The binder covered a strand of the target, an F5/8 type C domain-containing protein, together with a neighbouring loop. The strand offered backbone hydrogen bonds, small hydrophobic side chains, an arginine and a glutamate, while the loop presented a proline and a tyrosine flanked by glutamates.

Target sequence: MLPENLTAVVARNEIWTGESATEPYEAGWAKEAVVFVRALKEPKGALPKARIEISADGMHWAPEGSEFALPGAKDAVVFQRVAHFGNFLRVAASLPTGAEIVVLVTLHLKA

Starting binder sequence: HREAERVKRILREFLRELIRSKRDERYKVGNFILRRRGNYIELQVGNTVYVFNVKNEERAIRDIDDIVEEYYEEQ

In silico complex, binder last:
């Protein structure tokens, strides 16, 4: 039975430094998603924007085009809507030296 | 919680089997489904799926234990 909606936790309590990305999620059954990012601790340093990436095979990634600010304070939550993403979906960021954020990243997917 | 301890032990065994077998199998205990999809392990409870990389077995064990404990605390 195909789900009508699903919450996928693709990074749980992950420390993001440097080149970081969520575990890929095979979301081809879904038409749209809302991506949520919560900072679990006070972030450090200069935070970049996060970006949405998509992939046909889960191994080779292209930018979807959406970018959004990472949460800037402990327990802050940000979101980004994305649709037409094809199959695999992930959230990525390139953190500069000295920057760190501990994240919870969820995808709320709807068919 | 006696049930939480049972579920954690069983899920740990299932996790080891999924990682060693390299097969896309699924196992169920209580309200939890543990399955392998390629290089990823998924733990599902209700409408939520937690995604782990097979290369991070120790991390997955810790996270699964936390998730199961949180689940039974809320019951």
């Amino acid at each position: 039975m195909l789900p009508e909606n699903l919450t996928a936790v693709v990074a749980r309590n992950e420390i993001w430094t440097g080149e970081s990305a969520t575990e890929p999620y095979e979301a081809g059954w879904a038409k749209e998603a809302v991506v949520f990012v919560r900072a679990l601790k006070e972030p450090k340093g200069a935070l970049p924007k996060a970006r949405i990436e998509i992939s046909a095979d889960g191994m080779h990634w292209a930018p979807e085009g959406s970018e959004f600010a990472l949460p800037g304070a402990k327990d802050a939550v940000v979101f980004q809507r994305v649709a037409h993403f094809g199959n695999f979906l992930r959230v990525a960021a390139s953190l500069p030296t000295g920057a760190e954020i501990v994240v919870l990243v969820t995808l709320h997917l709807k068919a | 919680h006696r049930e939480a301890e049972r579920v954690k032990r069983i899920l740990r065994e299932f996790l080891r089997e999924l990682i060693r077998s390299k097969r896309d199998e699924r196992y169920k205990v209580g309200n939890f489904i543990l399955r392998r999809r390629g290089n990823y392990i998924e733990l599902q409870v209700g409408n939520t799926v937690y995604v782990f990389n097979v290369k991070n077995e120790e991390r997955a064990i810790r996270d699964i234990d936390d998730i199961v404990e949180e689940y039974y605390e809320e019951q």

In the starting model of this 75-residue minibinder, the fourth strand paired with the target stretch from Asn5 to Glu14. The binder's second helix lay against target Arg12, and its third strand reached the target loop from Glu23 to Glu26. All structures and binding outcomes here came from computation, and none was measured. Each candidate was built from the best design so far, called the reference, and compared with it.

The first candidate carried Arg37Leu and Asn47Asp, and was predicted to bind more loosely than the starting design. Binder Asn47, in the loop before the fourth strand, had hydrogen-bonded to the side chain and backbone of target Asn5. Aspartate, which lacks the amide donor, kept only the backbone pairing with target Thr7. On the second strand, leucine gave up a glancing contact with target Glu26. The loss at Asn5 seemed the likelier cause, though neither substitution was isolated, and neither was kept.

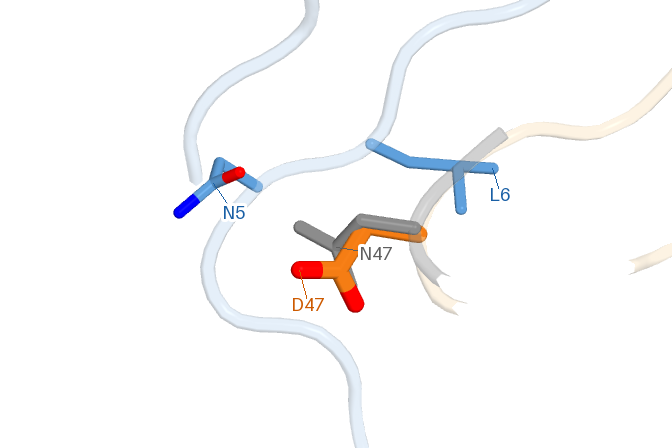
Asn47Asp beside target Asn5 and Leu6, with the old side chain in gray, the new one in orange and target residues in blue. The close-ups each come from a single predicted structure, whose polar contacts are dashed; only those that persist from model to model count as bonds in the text.

One change was made to the second helix, Arg59Lys, and the computed outcome was an improvement. Arginine had formed a salt bridge with target Glu14 and hydrogen bonds to the backbone of target Arg12 and Asn13. Lysine lost the Asn13 bond, kept the others and also packed against Glu14. The slimmer cation may have fitted better beside that glutamate. This candidate became the reference.

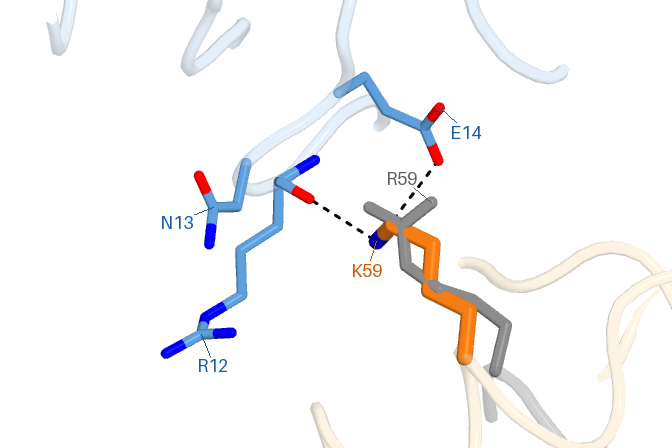
Arg59Lys with target Arg12, Asn13 and Glu14.

Gln44Leu, on the third strand, had a roughly neutral influence on modelled binding. Glutamine had only brushed target Leu6, and leucine found no lasting partner. Binder Val49 gained packing against target Ala8 and Tyr25 without evident benefit, so the reference stood.

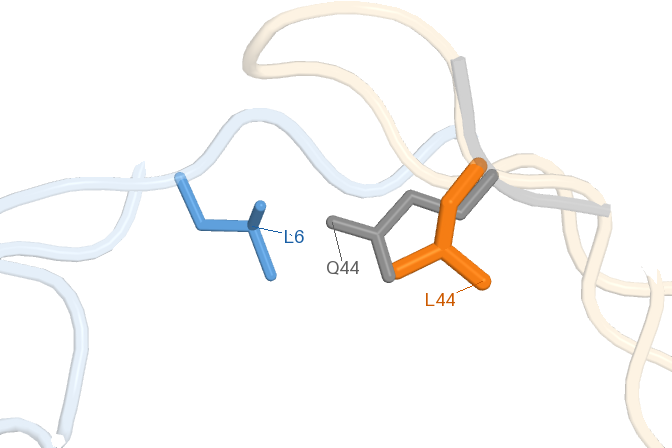
Gln44Leu near target Leu6.

Tyr40Arg with Val51Tyr was predicted to disfavor complex formation strongly. On the fourth strand, binder Val51 had nestled against target Val10, Glu23 and Tyr25. Tyrosine kept the backbone pairing with target Val9 but packed only against Tyr25. On the third strand, Arg40 traded packing on target Glu23 and Pro24 for a salt bridge with target Glu26. The new charge pair apparently could not make up for the lost fit, and both substitutions were dropped.

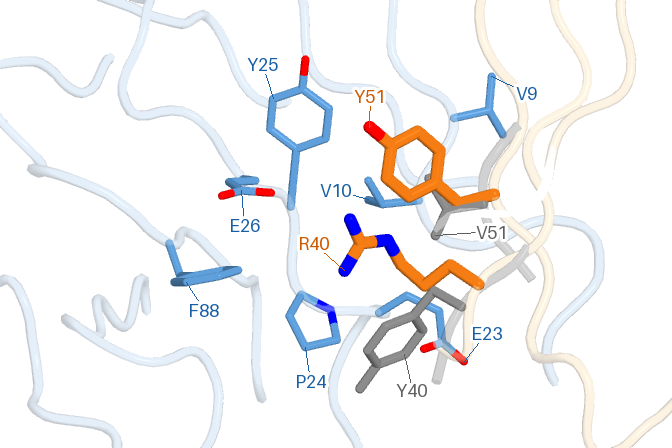
Val51Tyr and Tyr40Arg among target Val9, Val10, Glu23 to Glu26 and Phe88.

Asn47Ile and Glu70Asp were logged next, and predicted affinity worsened. Isoleucine preserved the backbone pairing with target Thr7, but its nonpolar side chain could not hydrogen-bond to target Asn5. On the second helix, the salt bridge from Glu70 to target Arg12 dwindled to a marginal contact, presumably because aspartate is a methylene shorter. Either loss could have mattered, and the reference was retained.

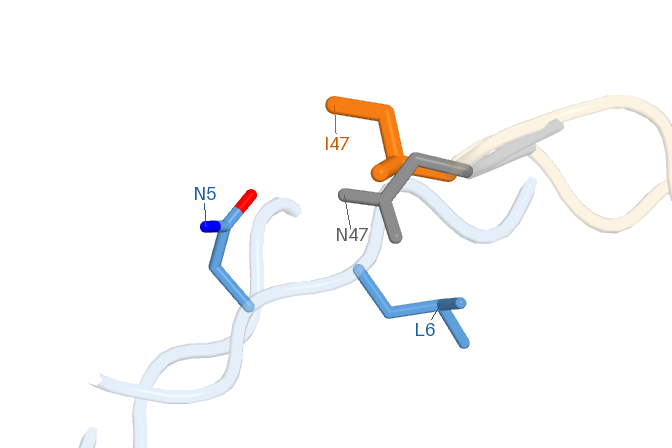
Asn47Ile beside target Asn5 and Leu6.

The candidate combining Val49Leu and Val51Arg was modelled as a far looser binder than the reference. Leu49 reproduced valine's packing on target Leu6 and its backbone pairing. Arg51 reached target Glu26 and the backbone of Pro24, but gave up the packing on target Val10, Glu23 and Tyr25. Both large replacements for Val51 had now accompanied steep declines, suggesting a site suited to a compact hydrophobic residue, although neither was tested alone. The pair was discarded.

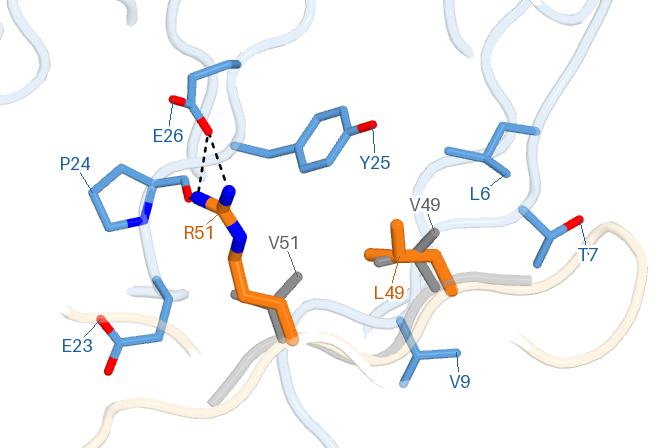
Val51Arg and Val49Leu with target Leu6, Thr7, Val9 and Glu23 to Glu26.

The second helix received Lys59Gln and Glu70Gln, and the result was a decline in computed binding. Gln59 lost lysine's hold on target Glu14 and the Arg12 backbone, while Gln70 merely grazed target Arg12. Neutral amides cannot form salt bridges, so the removal of complementary charges was a plausible explanation. Lys59 and Glu70 stayed.

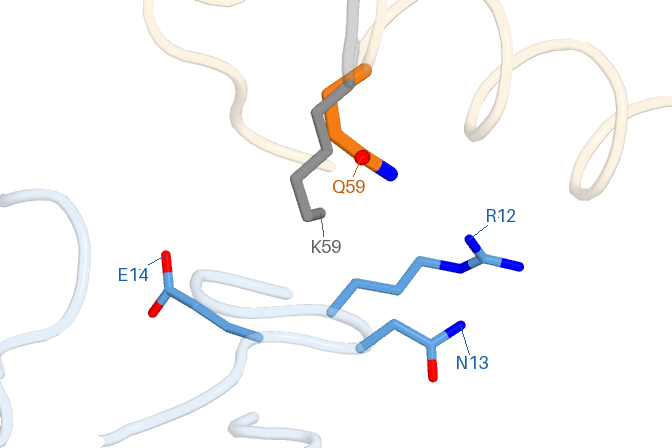
Lys59Gln with target Arg12, Asn13 and Glu14.

Asn56His in a binder loop, together with Ile67Tyr on the second helix, disfavored predicted binding. Histidine lost a faint contact with target Glu23. Tyrosine lay against target Arg12 as isoleucine had, and binder Asp66 gained packing there. However, binder Tyr50 no longer packed on that arginine, and binder Asn47 lost its bonds to target Asn5. The larger ring may have unsettled the interface, and neither substitution went forward.

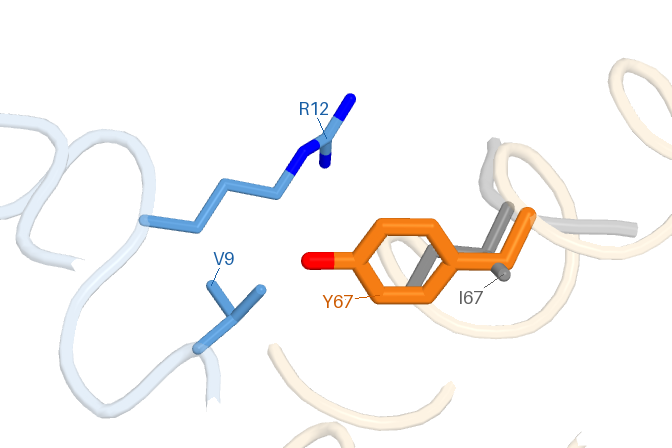
Ile67Tyr near target Val9 and Arg12.

Tyr40Ile with Asp66Glu favored complex formation in the calculations. Isoleucine only skimmed target Glu23 and Pro24, where tyrosine had packed. Glu66, on the second helix, kept the salt bridge to target Arg12, while binder Asp63 stopped packing against that residue. The longer acid may have reached the arginine more comfortably, but the contacts did not explain the gain. Both substitutions entered the reference.

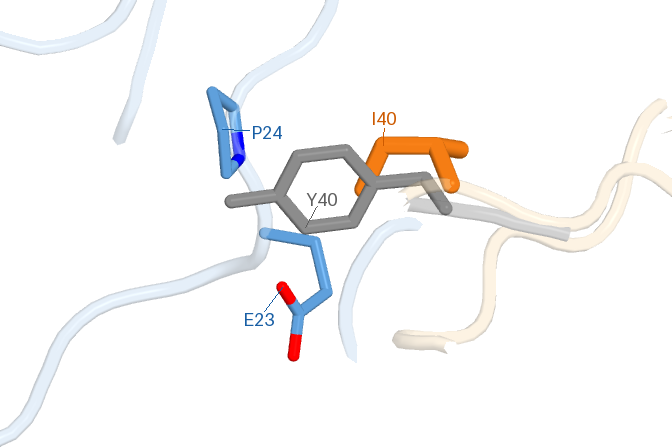
Tyr40Ile beside target Glu23 and Pro24.

Next came Arg37Lys and Asn53Lys, for which expected affinity worsened. In this reference, binder Arg37 formed a salt bridge with target Glu26, which lysine failed to maintain despite having the same charge. On the fourth strand, Lys53 replaced asparagine's hydrogen bond to target Glu23 with a salt bridge and kept the packing. This candidate could not separate the two effects, and it was set aside.

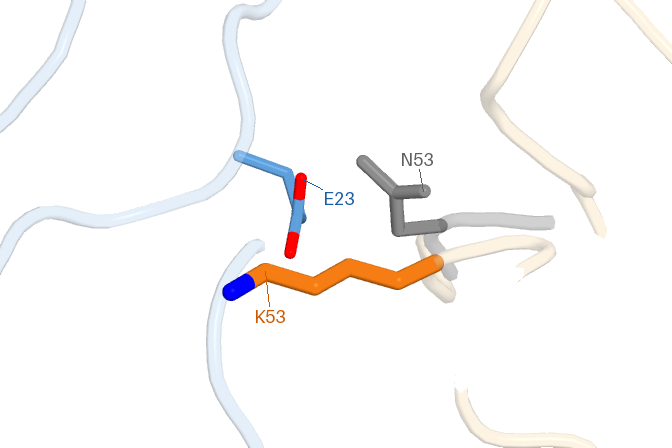
Asn53Lys beside target Glu23.

Arg37Tyr, Asn47Trp and Glu66Asp were evaluated together, giving a binder predicted to be looser than the reference. Tyr37 lost the salt bridge to target Glu26, and Trp47 lost the hydrogen bonds to target Asn5, whereas Asp66 still paired with target Arg12. Acidic, aliphatic and aromatic replacements for Asn47 had all forfeited the same bonds, which pointed to a role for its amide. The reference was unchanged.

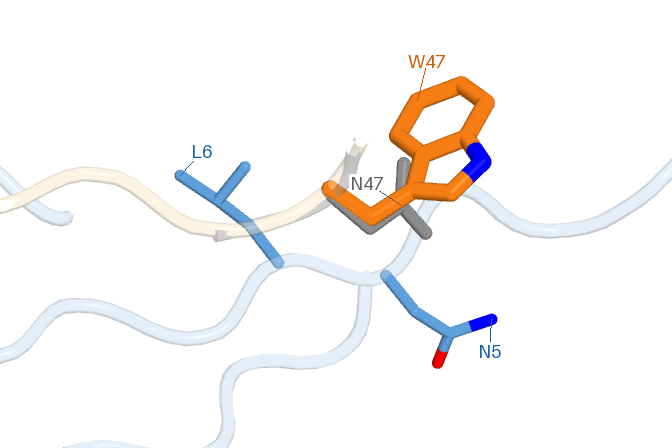
Asn47Trp beside target Asn5 and Leu6.

The binder was given Ile40Gln, Asn53Lys and Glu69Gln, with essentially no change in modelled binding. Gln40 hydrogen-bonded to target Glu23 and the backbone of Pro24, which isoleucine had hardly reached. Lys53 again formed a salt bridge with target Glu23, and binder position 69 had no persistent target contact in either form. A gain and a loss might have cancelled. The candidate was not adopted.

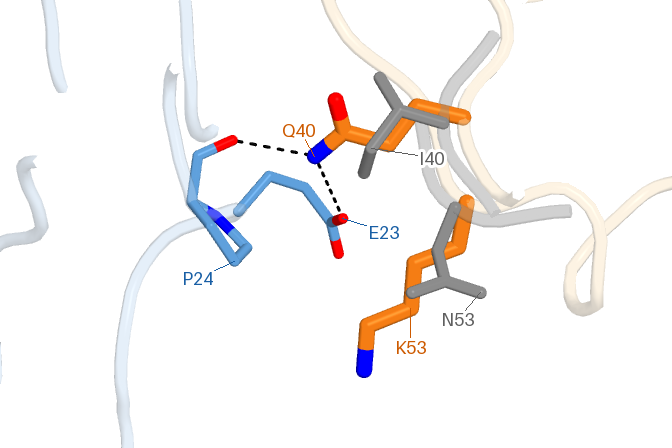
Ile40Gln and Asn53Lys with target Glu23 and Pro24.

Tyr50Asp, within the binder's fourth strand, disfavored computed binding. Tyrosine had packed against target Val9 and Arg12. Aspartate still touched Val9 and made its own salt bridge to Arg12, but binder Asp63, Glu66 and Glu70 all lost theirs, with Asp63 packing there instead. The added acid appeared to compete with the helix for the same arginine, so Tyr50 remained.

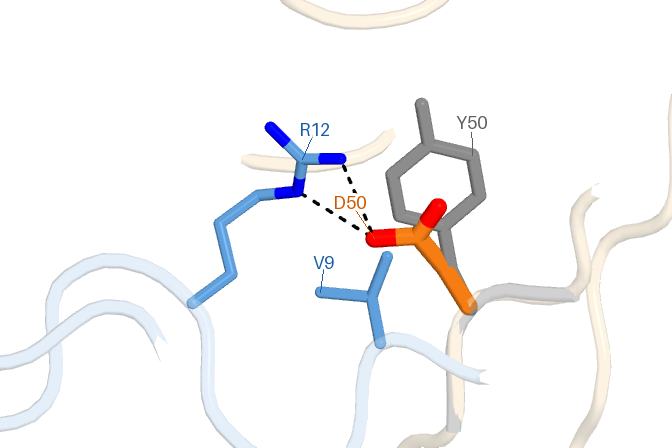
Tyr50Asp with target Val9 and Arg12.

Asn53Lys on its own was predicted to disfavor complex formation. The hydrogen bond to target Glu23 once more became a salt bridge, which perhaps did not repay the cost of desolvating and ordering a flexible lysine. The substitution was rejected. In hindsight, something had offset it in the earlier neutral candidate, more plausibly Gln40 than the noncontacting Gln69.

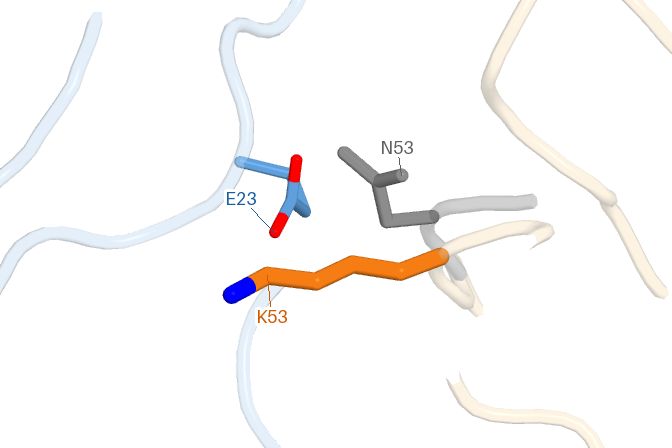
Asn53Lys and target Glu23.

Lys59Ser was logged, and predicted affinity fell. Serine, short and uncharged, retained neither the salt bridge and packing with target Glu14 nor the hydrogen bond to the target Arg12 backbone. This single substitution supported the inference that the position called for a long, positive side chain, and lysine was kept.

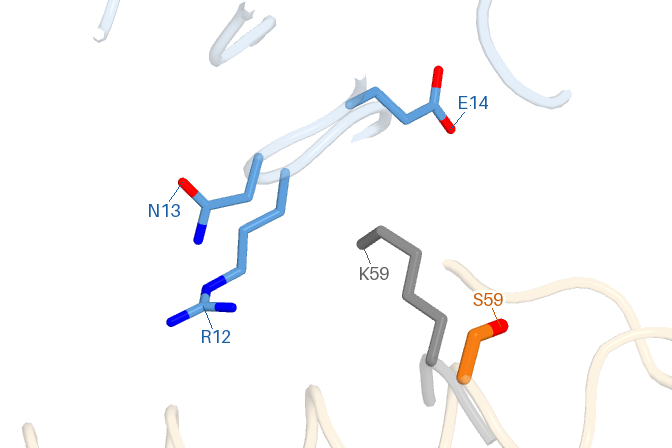
Lys59Ser with target Arg12, Asn13 and Glu14.

The candidate bearing Ile10Glu, Ile40Gln and Ile67Val was computed to bind more tightly than the reference. Gln40 again hydrogen-bonded to target Glu23 and the Pro24 backbone. The smaller Val67 still rested on target Arg12, and binder Asp63 and Glu66 gained packing there. Position 10, on the binder's first helix, had no stable target contact before or after. Binder Val51 lost its packing on target Val10, and binder Asn53 its hydrogen bond to target Glu23. The new bonds and closer packing probably outweighed those losses, though no substitution could be credited alone. All three were carried forward.

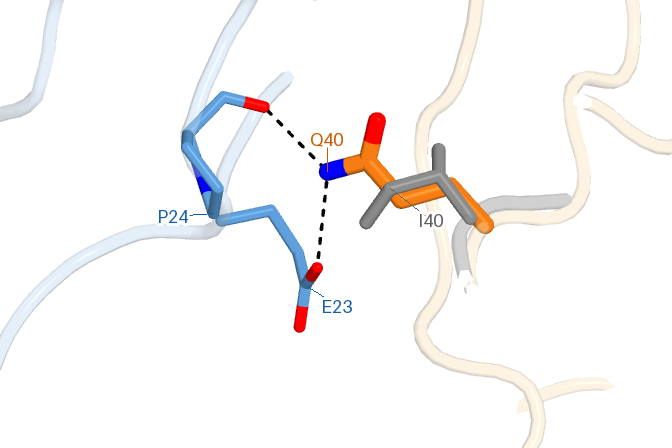
Ile40Gln beside target Glu23 and Pro24.

That candidate was the best overall, differing from the start by Ile10Glu, Tyr40Gln, Arg59Lys, Asp66Glu and Ile67Val. It was predicted to bind far better than the starting design, and its interface was modelled with confidence.

Final binder sequence: HREAERVKRELREFLRELIRSKRDERYKVGNFILRRRGNQIELQVGNTVYVFNVKNEEKAIRDIDEVVEEYYEEQ

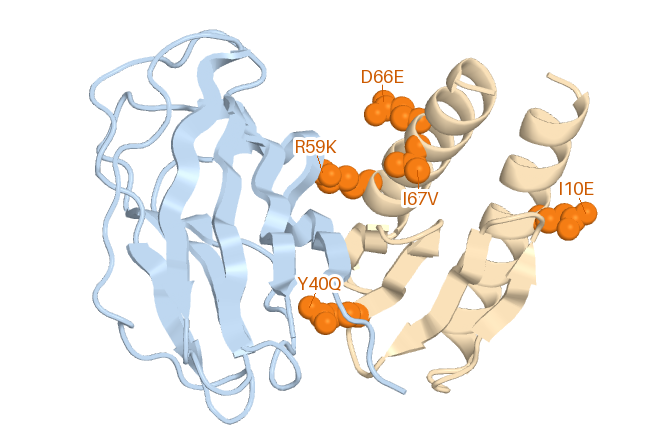
The whole final complex, with the target in pale blue, the binder in pale orange and the side chains that differ from the start as orange spheres.

Taken together, the predictions favored a binder whose backbone at positions 47, 49 and 51 paired with target Thr7 and Val9. Along that segment they favored asparagine at 47 for target Asn5, tyrosine at 50 against target Val9 and Arg12, and compact valines at 49 and 51. Around target Arg12, the preferred helix carried acids at 63, 66 and 70 and a modest aliphatic residue at 67, with lysine at 59 reaching target Glu14. Facing the target's acidic loop, the best design used Arg37, Gln40 and Asn53.

Single substitutions argued against an acid at binder position 50, lysine at 53 and serine at 59. Combined substitutions argued, less directly, against bulk at 51 or 67, replacing Arg37 or Asn47, and shortening or neutralizing Glu70. A new salt bridge was no assurance of better predicted binding when it displaced existing packing, hydrogen bonds or other charge pairs.